Designing a minibinder for a Poribacteria nucleotidyltransferase domain

The target is a nucleotidyltransferase domain-containing protein from a Poribacteria bacterium, possibly just one domain of it. Its site spans helices, strands and loops, mixing hydrophobic side chains with charged ones.

Target sequence: MDDWKRGQMMKQKKSMPEYLKQRLIDALIGKHLQRVIVFGSYARGDYDQYSDLDIIIVCNTKLPFVERFREFHQLFELLVYTPQEFEGMVERENPFIMQALEYGIDILT

Starting binder, 84 residues: PTMKELAVEMRKLVKELKETPMDEPKKVIDVANRLRKVGVRLLYKNDDEGYDPEIEKEIYEAFKVWDEINEELGDAYQRKKAAQ

In silico complex, binder last:
């Protein structure tokens, strides 16, 4: 195998499928969301047909943390943070959030 | 998986998360992510397949642990950073 082909394969990660990105946007339209961040394998480009779609939602909500999952029932197993919670974790460099954001893609921007 | 199987797995992951050292952040994050996904699956299944309030109580307790560990992980990182 020549080296330039190997190098091209290592540089070209597969993009999140555009139809899935659009489906996610369409499912969330009309909800007042500040950010929708895809993370994990779909963001890194190493997903397969069995991979979970990992998503962080940032939105204003007064719901307790667990109740937020019910608001998005039937969409995905989402994480939902308020802007204050999210920004606080980023400011403190919380390892969980920083790992998610390393390759994370905000699909609203 | 059944509601019973998901509940067993959730309890196992709560224990595993409590036992995972804070100086292994990637392992803590991996266990926390698995706990979250099992907990959410159980929440939806309990809502859809015959609601059991004791299962809901266990889910809330599991996510309380999840939240406490996430906060502690951030604190441990700050202590390690300050020591450099």
């Amino acid at each position: 195998m020549d080296d330039w082909k190997r190098g091209q394969m290592m540089k070209q990660k597969k993009s999140m499928p555009e139809y899935l990105k659009q489906r996610l946007i369409d499912a969330l339209i009309g909800k007042h969301l500040q950010r929708v961040i895809v993370f994990g394998s779909y963001a890194r480009g190493d997903y397969d047909q069995y991979s979970d779609l990992d998503i962080i939602i940032v939105c204003n909500t007064k719901l307790p943390f667990v109740e937020r999952f019910r608001e998005f029932h039937q969409l995905f197993e989402l994480l939902v943070y308020t802007p204050q919670e999210f920004e606080g974790m980023v400011e403190r460099e919380n390892p969980f959030i920083m790992q998610a954001l390393e390759y994370g893609i905000d699909i609203l921007t | 998986p059944t509601m019973k199987e998901l509940a067993v797995e959730m309890r196992k992951l709560v224990k595993e998360l409590k036992e995972t050292p804070m100086d292994e952040p990637k392992k803590v994050i991996d266990v926390a992510n698995r706990l979250r996904k099992v907990g959410v699956r159980l929440l939806y299944k309990n809502d859809d397949e015959g609601y059991d309030p004791e299962i809901e109580k266990e889910i809330y307790e599991a996510f309380k642990v999840w939240d406490e560990i996430n906060e502690e992980l951030g604190d441990a990182y700050q202590r390690k950073k300050a020591a450099q």

The binder meets the site with its second and third helices. All structures and binding effects here are computed predictions, not measurements. Each trial makes replacements in the template, the best design so far, and is compared with it. Target residues are always labelled as such; all others are the binder's.

1. What happens when I29L and Y44A in the second helix join Y60Q in the third? Result: The combination is predicted to be damaging. L29 keeps target P95 and F96 but loses target Q99. A44 still touches target H73 but gives up the tyrosine's hydrogen bonds to the backbone of target F69 and F76, and Q60 loses the bond to target E67. Any of these losses could contribute.

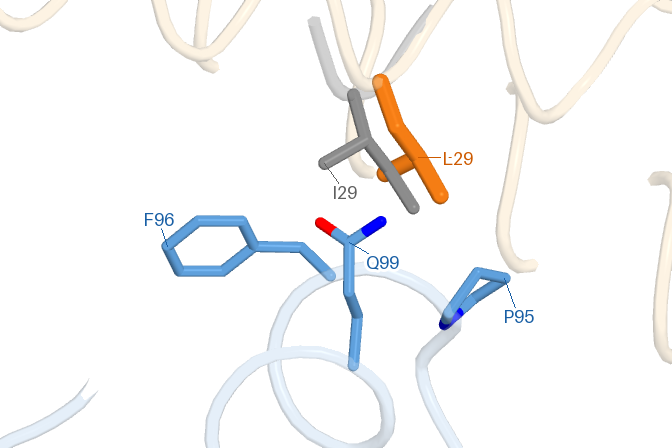
I29L beside target P95, F96 and Q99, with the old side chain gray, the new one orange and target residues blue. Only one of the repeated predictions is pictured each time, with dashes for its possible hydrogen bonds; the text goes by what most predictions agree on, which may be fewer bonds.

2. How does Y44A fare with I59L and Y77I in the third helix? Result: By the model, this design is far less likely to bind. A44 again retains only target H73, while position 59 hardly reaches the target with either side chain. I77 rests on target P95 but lacks the hydroxyl that bonded to target E93. Removing both tyrosines plausibly weakens separate parts of the interface.

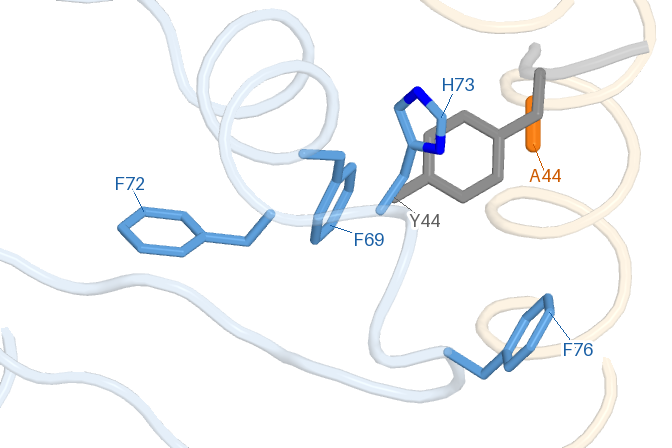
Y44A with target F69, F72, H73 and F76.

3. What does Q78W do near the end of the third helix? Result: It is predicted to be damaging. Like glutamine, tryptophan hydrogen-bonds to the backbone of target R92, and it adds packing against that residue. The contacts do not explain the decline.

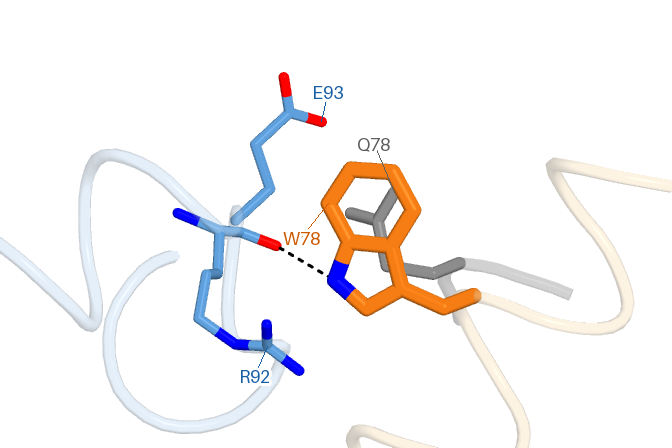
Q78W near target R92 and E93.

4. What follows from Y44F alone? Result: The replacement is predicted to be tolerated, with no clear change, so the template stays. Removing the hydroxyl ends the backbone hydrogen bonds, but the ring lies against target F69, R70, H73 and F76. Packing appears able to stand in for those bonds.

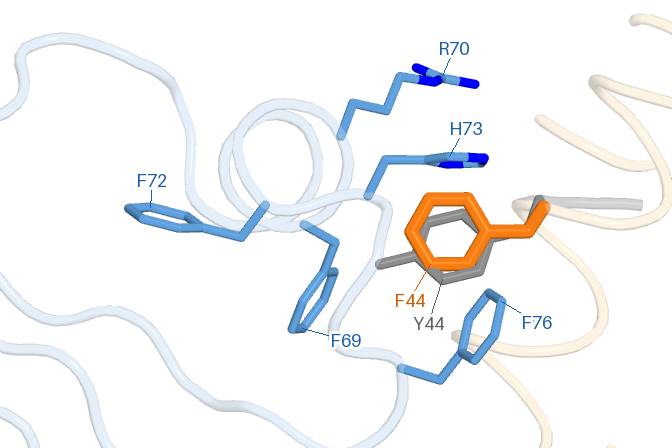
Y44F among target F69, R70, F72, H73 and F76.

5. What is the effect of R36H in the second helix with F63L and Q78Y in the third? Result: Together they are predicted to be severely damaging. H36 still touches target L79 but loses arginine's salt bridge to target D54. L63 no longer reaches target F65, and Y78 only grazes target R92. The lost charge pair and thinner hydrophobic packing are both plausible causes.

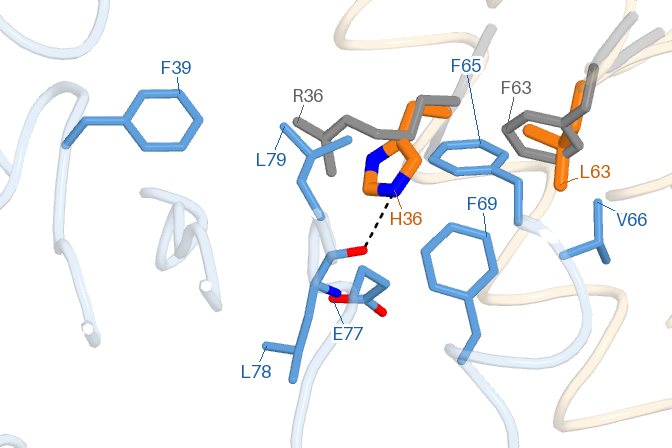
R36H and F63L with target F39, F65, V66, F69, E77, L78 and L79.

6. How do Y51D, in a loop, and L73H, in the third helix, perform? Result: The model makes this variant less likely to bind. D51 loses a faint contact with target R70. H73 sits on target P95 as leucine did, though a polar ring may suit that nonpolar surface less well. Elsewhere, R36 loses target D54 and Y77 loses its bond to target E93, so the effect may be indirect.

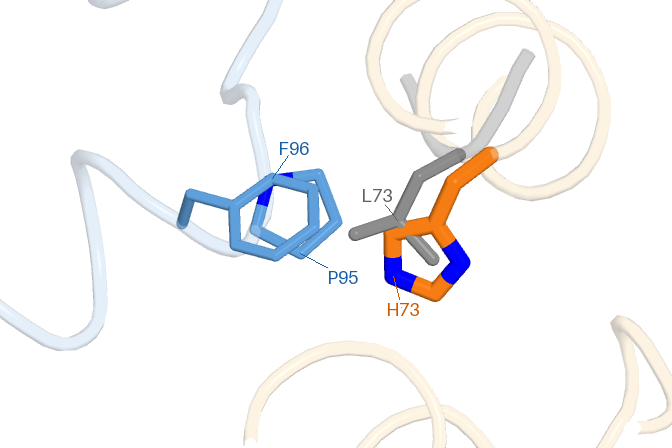
L73H beside target P95 and F96.

7. What comes of Y60H? Result: Predicted binding is about the same, and the template is unchanged. Histidine keeps the packing against target V66 without tyrosine's hydrogen bond to target E67, suggesting that this bond is dispensable.

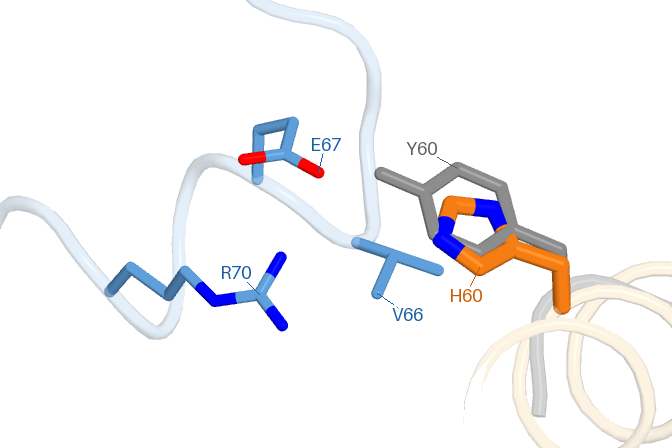
Y60H near target V66, E67 and R70.

8. What happens when Y44F accompanies W66F and G74Q in the third helix? Result: The set is predicted to be advantageous and becomes the template. F44 lies against target F69, H73 and Q74. F66 keeps tryptophan's contacts with target F65 and L79 and adds target F96. Where glycine scarcely reached the target, Q74 packs against target R92 and N94 and hydrogen-bonds to the latter. Since Y44F alone was neutral, the gain probably comes from one or both of the others.

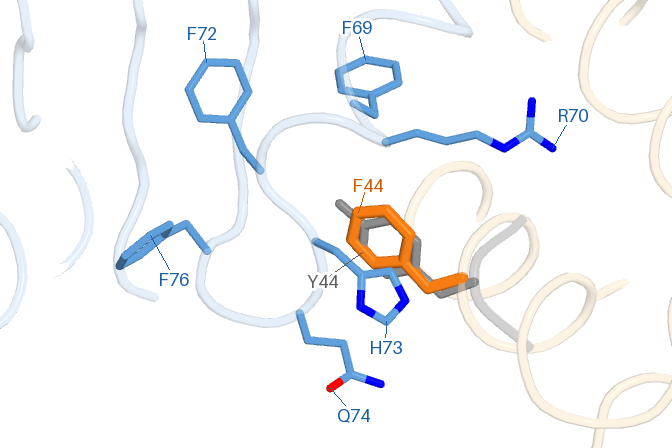
Y44F with target F69, R70, F72, H73, Q74 and F76.

9. How does the template respond to K18E, R36L and D75N, one in each helix? Result: The design is much less likely to bind, by the model, which finds no reliable pose. K18 and D75 had no stable target contacts, whereas R36 paired with target D54 and lay against target L79. Leucine cannot form that salt bridge, making R36L the leading suspect, although it is not isolated.

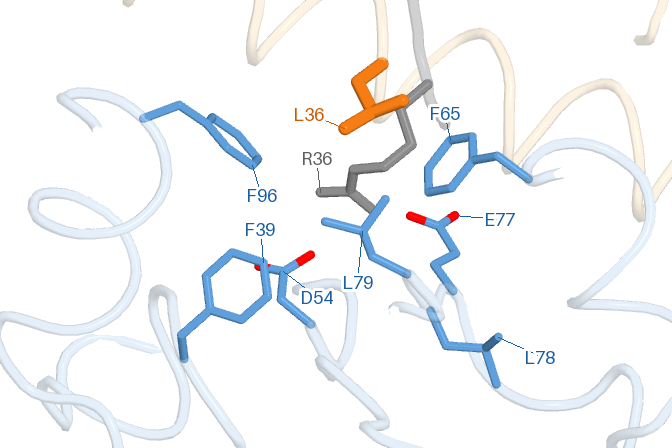
R36L with target F39, D54, F65, E77, L78, L79 and F96.

10. What do V40I in the second helix and D67N in the third bring? Result: This pair is more likely to bind, by the model, and both replacements enter the template. The longer I40 keeps target F69 and reaches target L78. N67 touches target F65, where aspartate made no lasting contact. Fuller packing, or removing a charge beside a hydrophobic patch, could account for the gain.

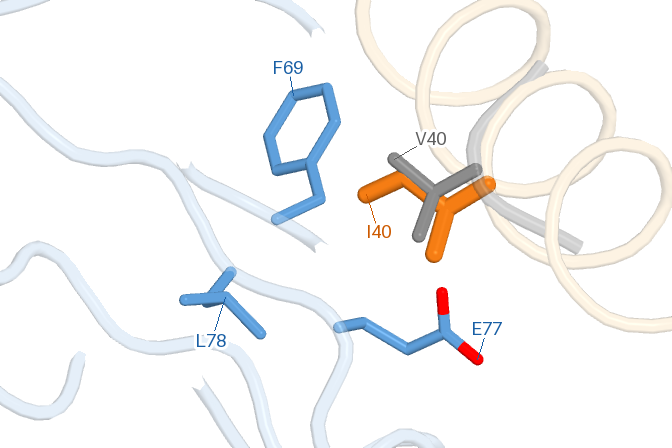
V40I beside target F69, E77 and L78.

11. What does L43P do in the second helix? Result: It is predicted to be highly damaging. Leucine lay against target V66, F69 and R70; with proline, the binder cannot be placed with confidence. Proline lacks the backbone amide hydrogen that a helix needs, so it probably distorts this binding helix.

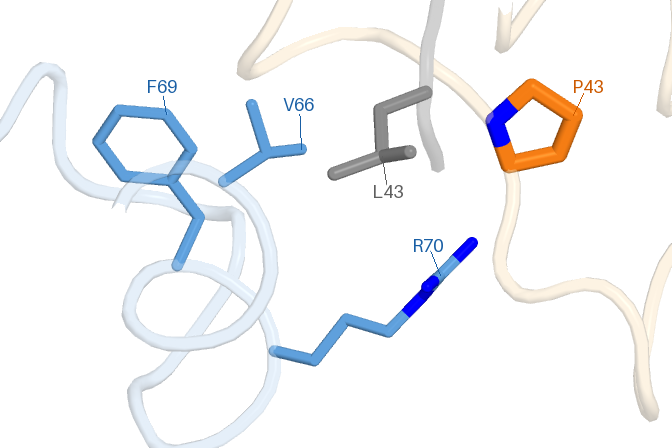
L43P near target V66, F69 and R70, with the variant superimposed on the template's pose.

12. How does A32L in the second helix fare? Result: The replacement is predicted to be advantageous and is carried forward. Alanine had no consistent target contact, while leucine reaches target F96. Other contacts shift, including F66 leaving target L79, but covering more of the target's aromatic ring is the simplest explanation.

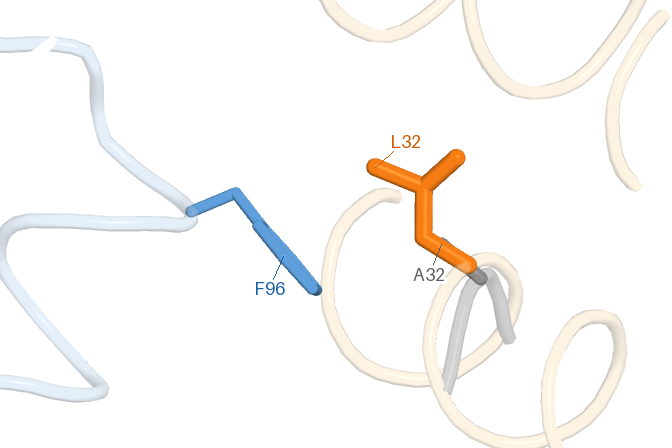
A32L next to target F96.

13. What is the effect of I40L? Result: It is predicted to be tolerated, with no clear gain, so the template keeps I40. In this template isoleucine touches target F69 and E77. Leucine keeps both and adds target L78, while D48 loses its bond to target H73. Either hydrophobic shape seems to fit.

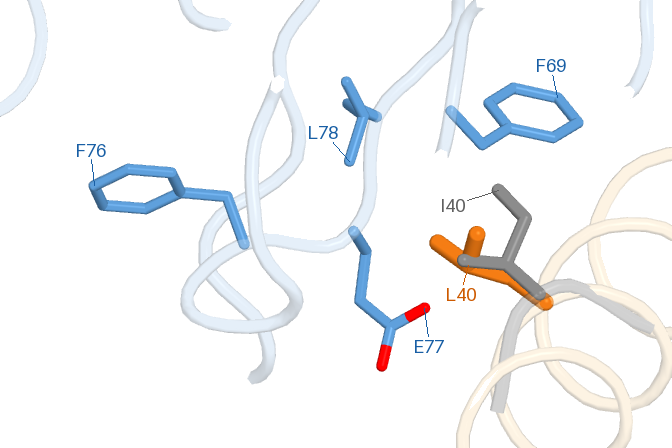
I40L with target F69, F76, E77 and L78.

14. What follows from D47F in the second helix with F63L and F66L in the third? Result: By the model, binding becomes far less likely. F47 trades a salt bridge to target R70 for packing on target H73. L63 retains target F69 but loses target F65 and V66, and L66 loses target F65 and F96. Leucines seem too small to cover this patch, though the lost salt bridge may matter too.

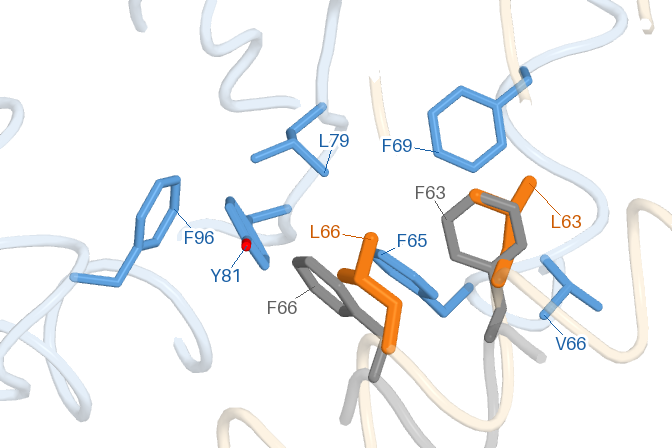
F63L and F66L with target F65, V66, F69, L79, Y81 and F96.

15. How do F66K, Q74V and Y77W perform together in the third helix? Result: They are predicted to be very damaging, and no dependable pose emerges. Lysine puts a charge where F66 met target F65 and F96. Valine cannot make Q74's hydrogen bond to target N94, and tryptophan lacks the hydroxyl Y77 offered target E93. Their separate effects are unknown.

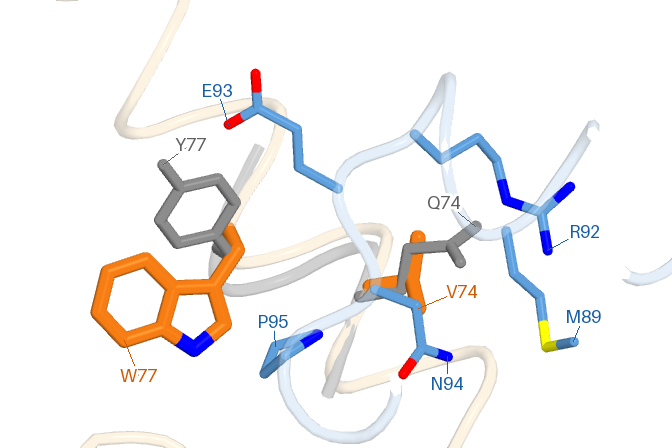
Q74V and Y77W with target M89, R92, E93, N94 and P95.

16. What happens with F63N alone? Result: The model rates the design much less likely to bind. Phenylalanine spanned target F65, V66 and F69, but the small, polar asparagine touches only target V66. Nearby F66 also loses target F65. This single replacement suggests that a large hydrophobic side chain at 63 anchors the patch.

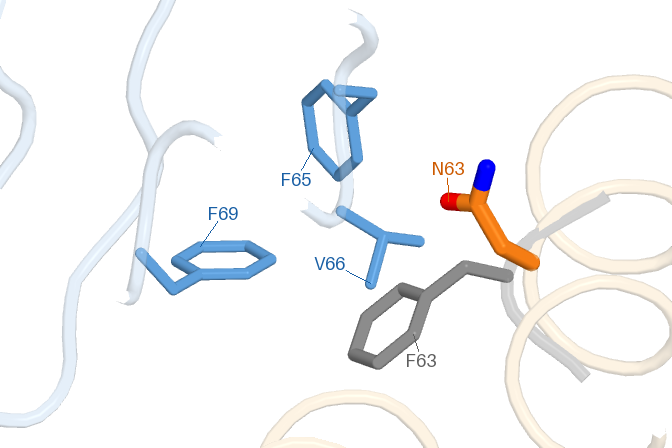
F63N facing target F65, V66 and F69.

17. What comes of pairing N33K in the second helix with Y60K? Result: The pair is predicted to be damaging. N33 rested on target F96, whereas K33 only brushes target F96 and Q99. K60 keeps target V66 and turns the hydrogen bond with target E67 into a salt bridge, while F66 loses target F65. The new charge pair apparently fails to offset the lost packing.

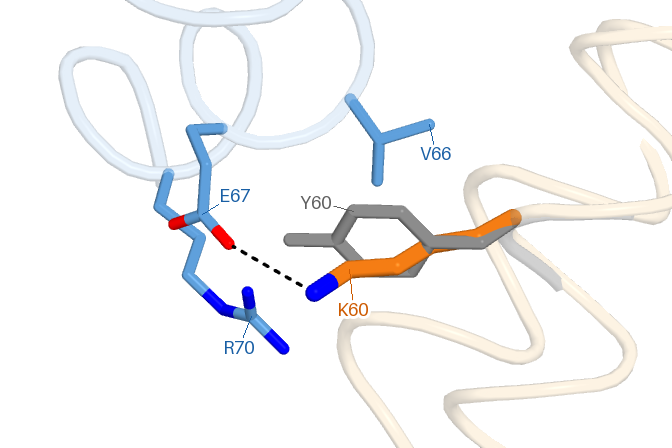
Y60K beside target V66, E67 and R70.

18. How does L43A fare? Result: It is predicted to be tolerated, scarcely changing the outcome, and the template retains L43. Alanine loses target V66 but still touches target F69, and a backbone hydrogen bond replaces the packing against target R70. Bulk seems optional here, supporting the inference that proline's harm in trial 11 comes through the backbone.

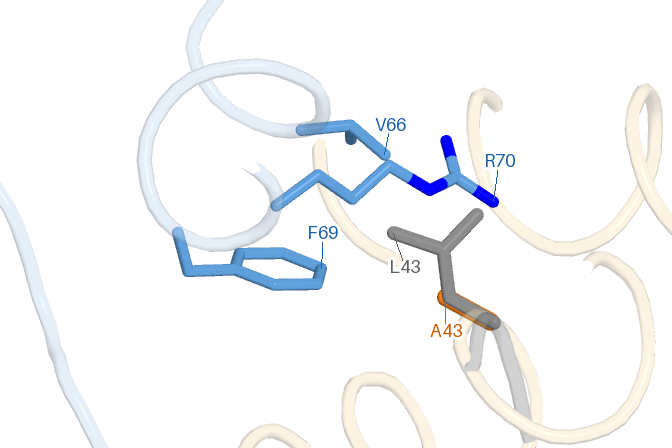
L43A with target V66, F69 and R70.

19. What do N67L, Q74F and Y77H do in the third helix? Result: This variant is less likely to bind, by the model. L67 touches target F65 as asparagine did. F74 keeps target R92 but loses target N94, and H77 keeps target P95 but loses target E93. E71 gains a salt bridge to target R92, which seemingly does not make up for the missing hydrogen bonds.

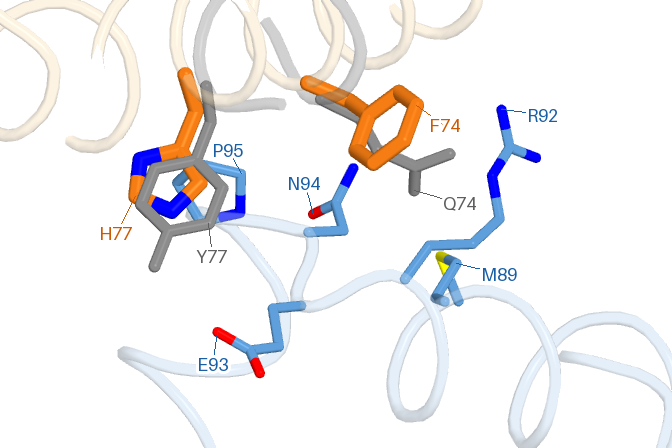
Q74F and Y77H with target M89, R92, E93, N94 and P95.

The best design is the template from trial 12, carrying A32L, V40I, Y44F, W66F, D67N and G74Q. By the model, it is far more likely to bind than the starting design, and its interface is predicted with confidence.

Final sequence: PTMKELAVEMRKLVKELKETPMDEPKKVIDVLNRLRKVGIRLLFKNDDEGYDPEIEKEIYEAFKVFNEINEELQDAYQRKKAAQ

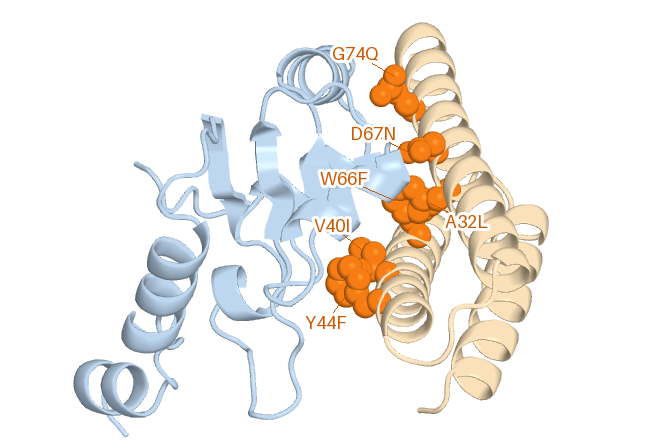
The final complex, with the target pale blue, the binder pale orange and side chains that differ from the start shown as orange spheres.

The predictions favor broad hydrophobic coverage of target F65, V66, F69 and F96. The clearest single-replacement evidence supports phenylalanine at binder position 63 and leucine at 32. Phenylalanine at 66 and neutral asparagine at 67 belong to favorable combinations. Position 40 accepts isoleucine or leucine, 44 tyrosine or phenylalanine, 43 leucine or alanine, and 60 tyrosine or histidine.

Around that core, the predictions favor matched polar partners: R36 for target D54, Q74 for target N94 and Y77 for target E93, although these preferences rest on combined replacements. They disfavor proline at 43, a small polar residue at 63, tryptophan at 78, and combinations that strip rings from 44 or 66.